# Substitutions in a minibinder against a bacterial LCCL domain-containing protein

The binder covers two adjoining surfaces of its target, a bacterial LCCL domain-containing protein. One consists of hydrophobic helix faces and an exposed strand edge near the N terminus. The other is a sheet face where aromatic and aliphatic side chains lie among arginines.

Target sequence: MKVVQDLIAYFDRRGKLSRRQLKKLLDQNSVASEAPPNMHGLCEKIGAVYYFRITGVIEGQLWGTDIYSGDSALGAAAVHVGLLKPGKTGIFRVTVVTPPEKFPGTERNGVTSTEYGSYQYAWQLAAV

Starting design, 64 residues: HMMIEPMKLSENDYLAFVVLEDEKGNIHELFIGIELEGDDAYIYRVDRKKGEEAMEEYFEREAQ

The predicted pose of the binder on its target:
């Protein structure tokens, strides 16, 4: 891959590609995927980053506030944190973080999260 | 992995979200516009705010 700055400059010049060249570029650089229900099995490396298409829901198990436990439902977290309305869809950056000592339970934006003590895995999300 | 395909904005216009990681580990999250003309495609960087708005509109249409 060329240096990232060269690729960005190419985009700024409205570059022309064949259909095959376009597919190759997207396959190599598109990283967003359909979200799993939760982050189970995805939290082993702190600092790991995932890009998911998430649809907001008000149901599902959710623990924590702003930082959620590993098995917390991604769609519910997106609504609870205030980044997505129920039934709406967006692309989110999900980051595995150091677990807090405690996961506070709260009610926010129509979603209730449960309080939990310590848990080994945690993550947070932001809208891209 | 079920990768997300480019978002269709109109008959010949698509929006893609791409992530580039440089050698230093810096992450660049970019919206790329795609305009199809025959066998060719023209790609260009989309301003972040405009990209976010177009993506929201796309998802709203898809949900209907």
């Amino acid at each position: 891959m060329k240096v990232v700055q060269d690729l960005i400059a190419y985009f700024d010049r409205r570059g022309k590609l064949s259909r095959r060249q376009l597919k190759k570029l997207l396959d190599q650089n598109s990283v967003a995927s359909e979200a799993p229900p939760n982050m189970h099995g995805l939290c082993e490396k702190i600092g790991a980053v995932y890009y998911f298409r998430i649809t907001g829901v008000i149901e599902g198990q959710l623990w924590g506030t702003d930082i959620y436990s590993g098995d917390s439902a991604l769609g519910a977290a997106a609504v609870h944190v205030g980044l997505l309305k129920p039934g709406k869809t967006g692309i989110f950056r999900v980051t595995v973080v150091t677990p807090p000592e405690k996961f506070p339970g709260t009610e926010r934006n129509g979603v209730t999260s449960t309080e939990y003590g310590s848990y080994q895995y945690a993550w947070q999300l932001a809208a891209v | 992995h079920m990768m997300i395909e480019p978002m269709k904005l109109s008959e010949n216009d698509y929006l893609a979200f791409v992530v580039l990681e440089d050698e230093k580990g810096n992450i660049h999250e970019l919206f790329i516009g795609i305009e199809l003309e025959g066998d060719d495609a023209y790609i260009y960087r989309v301003d972040r705010k405009k990209g976010e708005e177009a993506m929201e509109e796309y998802f709203e249409r898809e949900a209907q």

All structures and changes in binding come from computational modelling of the interface, not from measurement. Each variant is made from the best design so far, and substituted positions always belong to the binder.

## Variant 1

The substitutions are L to Y at position 36, R to L at 45 and M to W at 55. Originally, strand residues L36 and R45 touch target R19 and F11, respectively, and helix residue M55 touches target I91.

The predicted outcome for engagement of the target is a large loss. No reliable complex emerges, so the cause cannot be assigned.

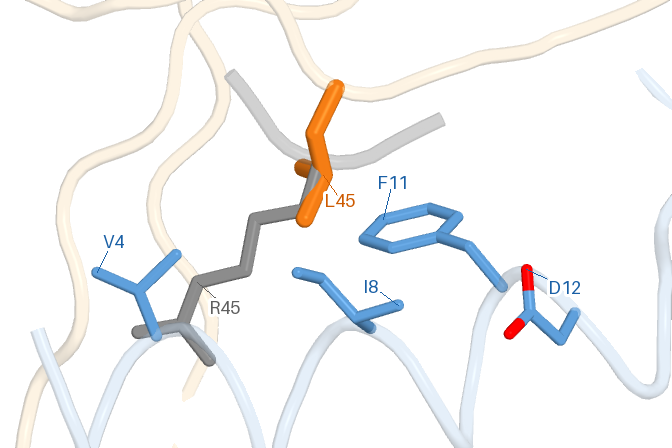
R to L at position 45 near target F11 and D12, with the old side chain gray, the new one orange and target residues blue. In every panel, a dashed line is a polar contact in that particular model; a bond that most other predictions lack is treated as absent in the text.

## Variant 2

This variant changes F to Y at position 31, R to G at 48 and F to R at 59. F31 has no stable contact, R48 grazes target V128, and helix residue F59 rests on target R53, T89, G90 and I91.

Bearing these substitutions, the binder is predicted to bind less strongly. Its placement is uncertain, but arginine at 59 may be repelled by target R53.

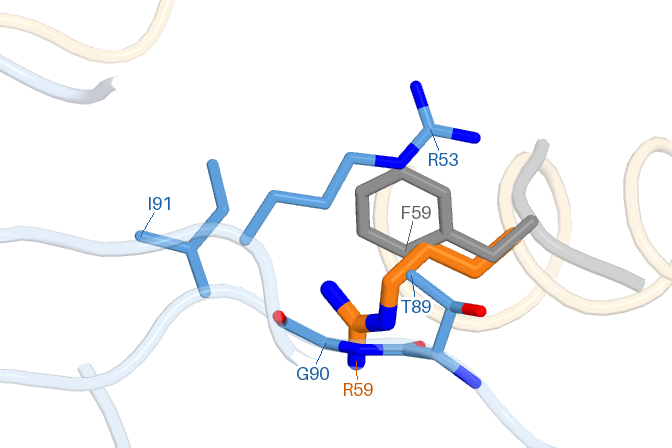
F to R at position 59, overlaid on the earlier pose beside target R53 and I91.

## Variant 3

The substitutions are L to Y at position 30, where strand 3 meets target F11, and E to R at 52, where the helix brushes target V128.

Provided both are present, the binder's hold is expected to tighten, making this the best design so far. Y30 lies against target I8, R52 remains peripheral, and binder M3 gains backbone hydrogen bonds to target N29 and V31. Either substitution could be responsible.

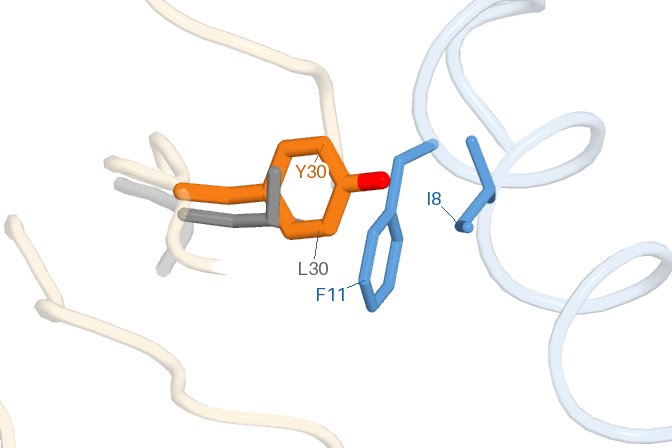
L to Y at position 30 beside target I8 and F11.

## Variant 4

This variant changes F to W at position 17 and E to K at 29. In the binder's sheet, F17 contacts target Y51, I91 and V128, while E29 hydrogen-bonds to target Y51 and pairs with target R93.

The pair greatly weakens predicted binding, leaving no dependable pose. Tryptophan may crowd its site, and lysine would bring positive charge toward target R93.

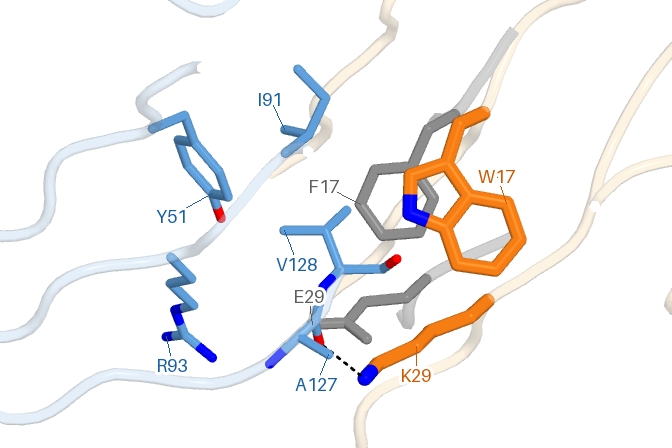
F to W at position 17 and E to K at 29 near target Y51, I91 and R93.

## Variant 5

The substitutions are V to F at position 19, which sits against target Y51, and F to M at 31, which skims target V128.

Relative to the best design so far, they make a far poorer predicted binder. The complex is unresolved, though phenylalanine may be too bulky beside target Y51.

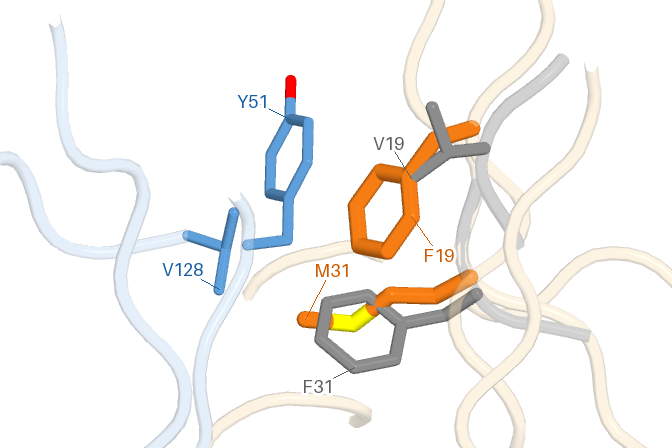
V to F at position 19 and F to M at 31 near target Y51 and V128.

## Variant 6

The helix changes from R to K at position 52, which grazes target V128, and F to R at 59, which covers the patch around target I91.

These substitutions render the binder far less potent in the model, with no settled placement. Losing the aromatic ring seems a likelier cause than the conservative exchange at 52.

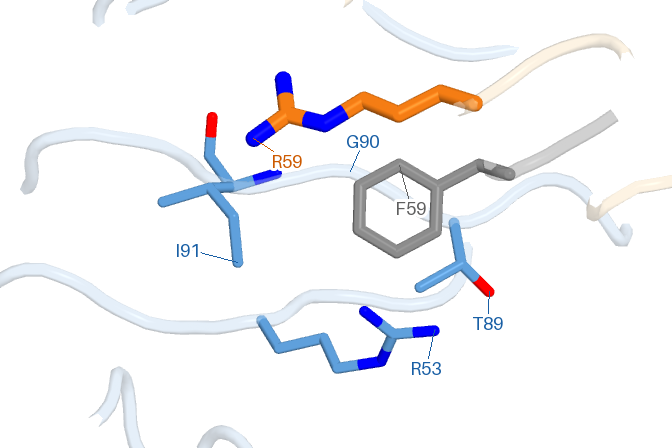
F to R at position 59 beside target R53, T89, G90 and I91.

## Variant 7

This variant changes R to K at position 45, R to G at 48 and F to R at 59. R45 contacts target F11 and pairs with target D12. R48 hydrogen-bonds to the backbone of target V128, close to the like charge of target R93, and F59 covers its usual patch.

The computed outcome is a large loss of engagement. No trustworthy pose results; besides the missing ring, glycine may destabilize the helix.

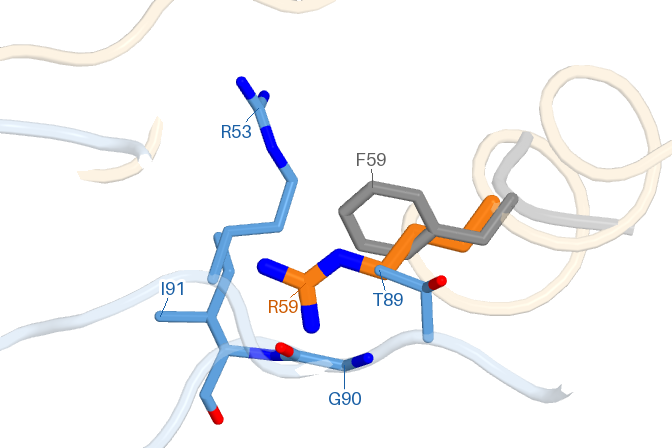
F to R at position 59, overlaid on the earlier pose near target R53 and I91.

## Variant 8

The substitutions, all in strands, are M to E at position 7, L to V at 20 and I to M at 27. L20 rests on target V4, while M7 and I27 lightly touch target I91 and Y51, respectively.

Bearing them, the binder is predicted to bind less strongly. V20 and M27 keep those contacts and E7 gains a salt bridge to target R53, but binder M3 loses its backbone bond to target N29. Valine may fill the space beside the target helix less well.

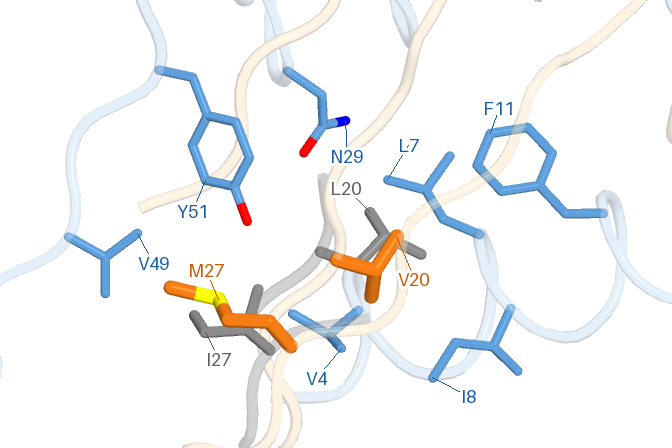
L to V at position 20 and I to M at 27 near target V4, L7 and Y51.

## Variant 9

This variant changes R to K at position 45, R to D at 52 and F to R at 59. R45 engages target F11 and D12, R52 brushes target V128, and F59 lies against target R53 and I91.

With all three present, the modelled hold loosens sharply. The pose is indeterminate, but arginine at 59 recurs in weaker variants and is the leading suspect.

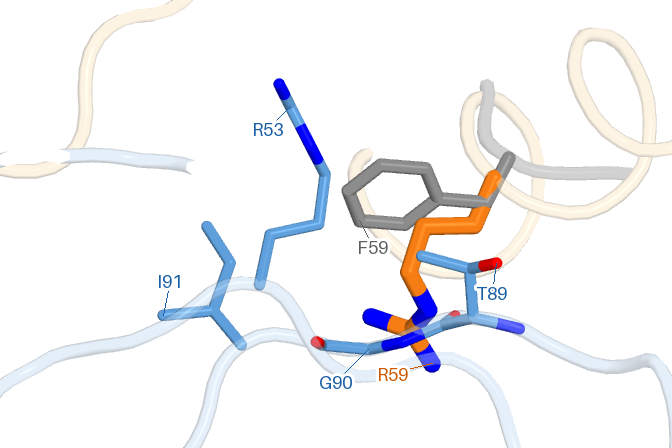
F to R at position 59, overlaid on the earlier pose by target R53, T89 and I91.

## Variant 10

The substitutions are Y to L at position 30, which contacts target I8, and R to K at 52, which grazes target V128.

Together they strengthen predicted binding and are carried forward. L30 returns to target F11, K52 skims target A127 and V128, and binder M2 and I4 form backbone bonds with target E34 and A32. This design differs from the start only by E to K at 52, so lysine is favored over glutamate there, perhaps because it suits the target's nearby terminal carboxylate.

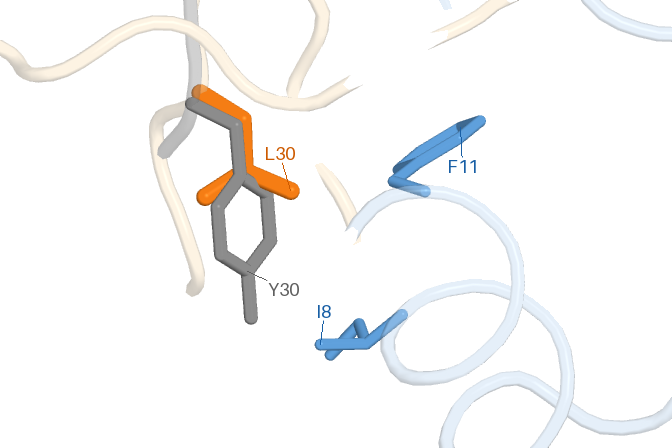
Y to L at position 30 beside target I8 and F11.

## Variant 11

This variant changes F to L at position 17, which touches target Y51, I91 and V128, and I to L at 32, which touches target F11.

Against the best design so far, it is a far poorer binder in the model. L32 retains its contact, but L17 no longer reaches target Y51, and the binder's N-terminal loop loses backbone bonds. Position 17 may need its ring, although neither substitution is isolated.

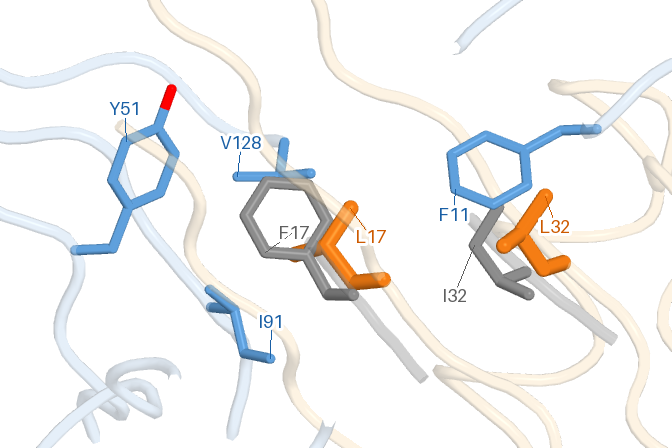
F to L at position 17 and I to L at 32 near target F11, Y51 and I91.

## Variant 12

The substitutions are L to M at position 36, I to V at 43 and E to A at 60. L36 touches target R19, I43 in strand 4 sits among target Y10, F11, G15 and L17, and helix residue E60 pairs with target K88.

They render the binder more potent in the prediction and are kept. M36 stays on target R19, V43 retains target F11 and L17 and the backbone bond to G15, and A60 makes no lasting contact. Binder D39 gains a salt bridge to target R19, and binder L30 reaches target I8. The sheet may seat better, though no single substitution can be credited.

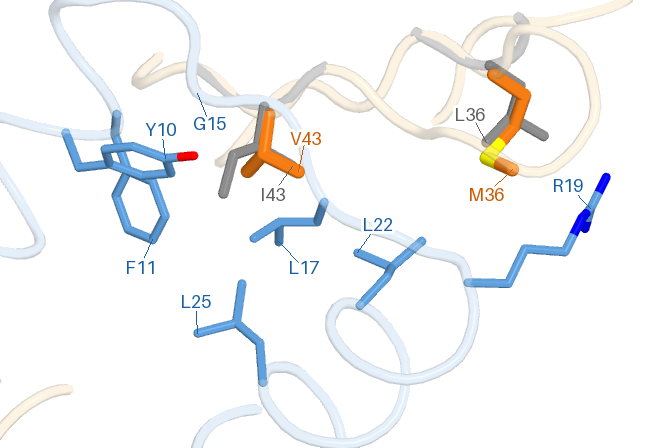
I to V at position 43 and L to M at 36 near target F11, L17 and R19.

## Variant 13

This variant changes E to F at position 29, M to D at 36 and Y to D at 42. E29 engages target Y51 and R93, while M36 and Y42 lie along target R19 and K16, respectively.

The predicted outcome is a large loss. The binder shifts, F29 meets target V128 instead, and both aspartates make only glancing contact. Lost polar bonds at 29 and reduced packing along the basic side chains probably contribute.

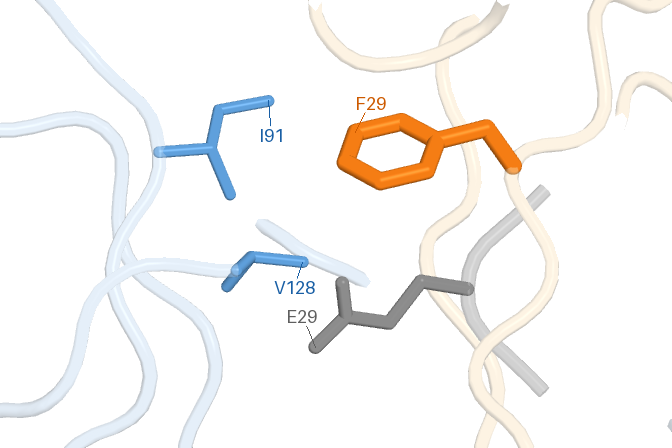
E to F at position 29 near target I91 and V128, with the earlier binder overlaid on the variant's pose.

## Variant 14

The substitutions are F to L at position 17, E to D at 21 and F to I at 59. Both phenylalanines contact target I91 and its neighbors, while E21 grazes target V4.

Bearing these changes, the binder is expected to bind far less strongly. L17 loses target I91, I59 loses target R53, D21 stays marginal, and the binder's N-terminal loop rearranges. Smaller aliphatic groups apparently cannot span what the rings cover.

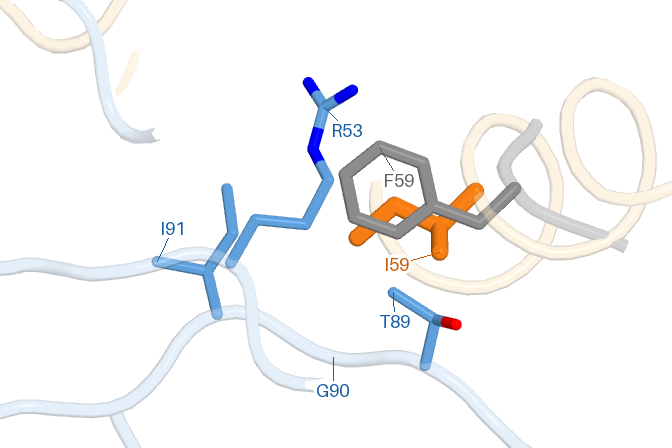
F to I at position 59 beside target R53, T89, G90 and I91.

## Variant 15

This variant changes V to P at position 19, E to L at 29 and A to D at 41. V19 and A41 make backbone bonds to target N29 and L17, respectively. A41 also touches target L22, and E29 engages target Y51 and R93.

With these present, the predicted hold loosens greatly, and no clear pose remains. Each could contribute: proline cannot donate a backbone hydrogen bond, leucine cannot form a salt bridge, and aspartate would face a hydrophobic residue.

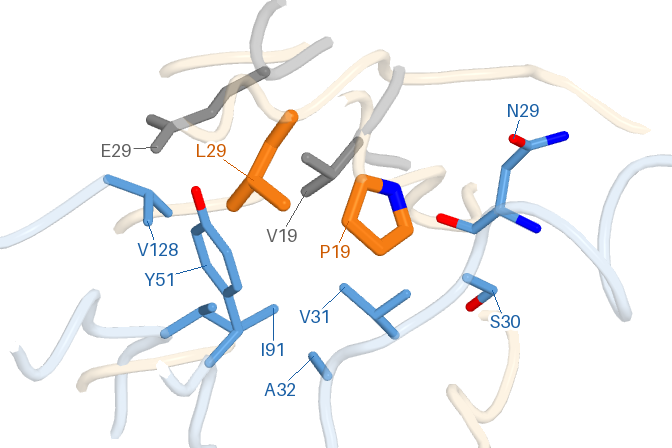
V to P at position 19 and E to L at 29, overlaid on the earlier pose near target N29, V31 and Y51.

## Variant 16

Strand 2 changes from L to N at position 20, nestled among target V4, L7, I8 and N29, and D to M at 22, beside target V4.

The pair greatly weakens computed binding. The binder cannot be placed reliably, but polar asparagine probably suits this hydrophobic helix face poorly.

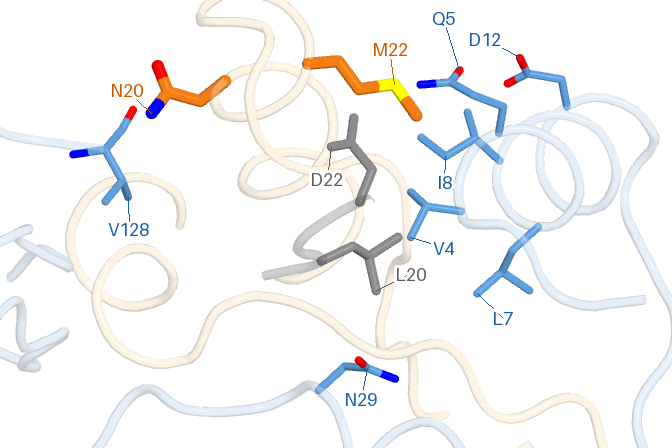
L to N at position 20 and D to M at 22, overlaid on the earlier pose near target V4, L7 and I8.

## What the predictions favor

Variant 12 is the best overall, with a confidently modelled interface and far better predicted binding than the start. It carries L to M at position 36, I to V at 43, E to K at 52 and E to A at 60.

Final sequence: HMMIEPMKLSENDYLAFVVLEDEKGNIHELFIGIEMEGDDAYVYRVDRKKGKEAMEEYFAREAQ

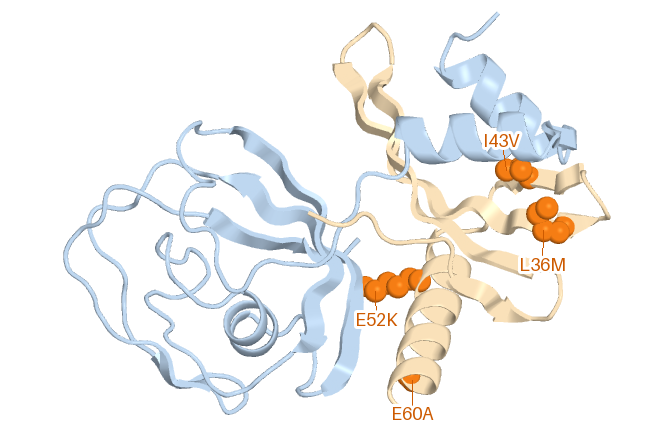
The final complex, with the target pale blue, the binder pale orange and side chains that differ from the start as orange spheres.

On the target's sheet face, the predictions favor phenylalanine at binder positions 17 and 59 around target I91, a compact valine at 19, and glutamate at 29 to engage target Y51 and R93. Against the target's helices, they favor aliphatic side chains at binder positions 20, 30, 32 and 43, with alanine at 41. Backbone hydrogen bonds from the binder's N-terminal loop and positions 19, 41 and 43 align the chains, while acidic binder residues 35, 39, 40 and 62 meet the target's basic side chains. Lysine is preferred to glutamate at 52, and the salt bridge from 60 appears dispensable.

Because the substitutions come in groups, most individual preferences are inferred. The predictions argue against resizing the ring at 17 or replacing the one at 59, removing the acid at 29, placing bulk or proline at 19, and putting polar groups at packing positions 20, 36 and 41.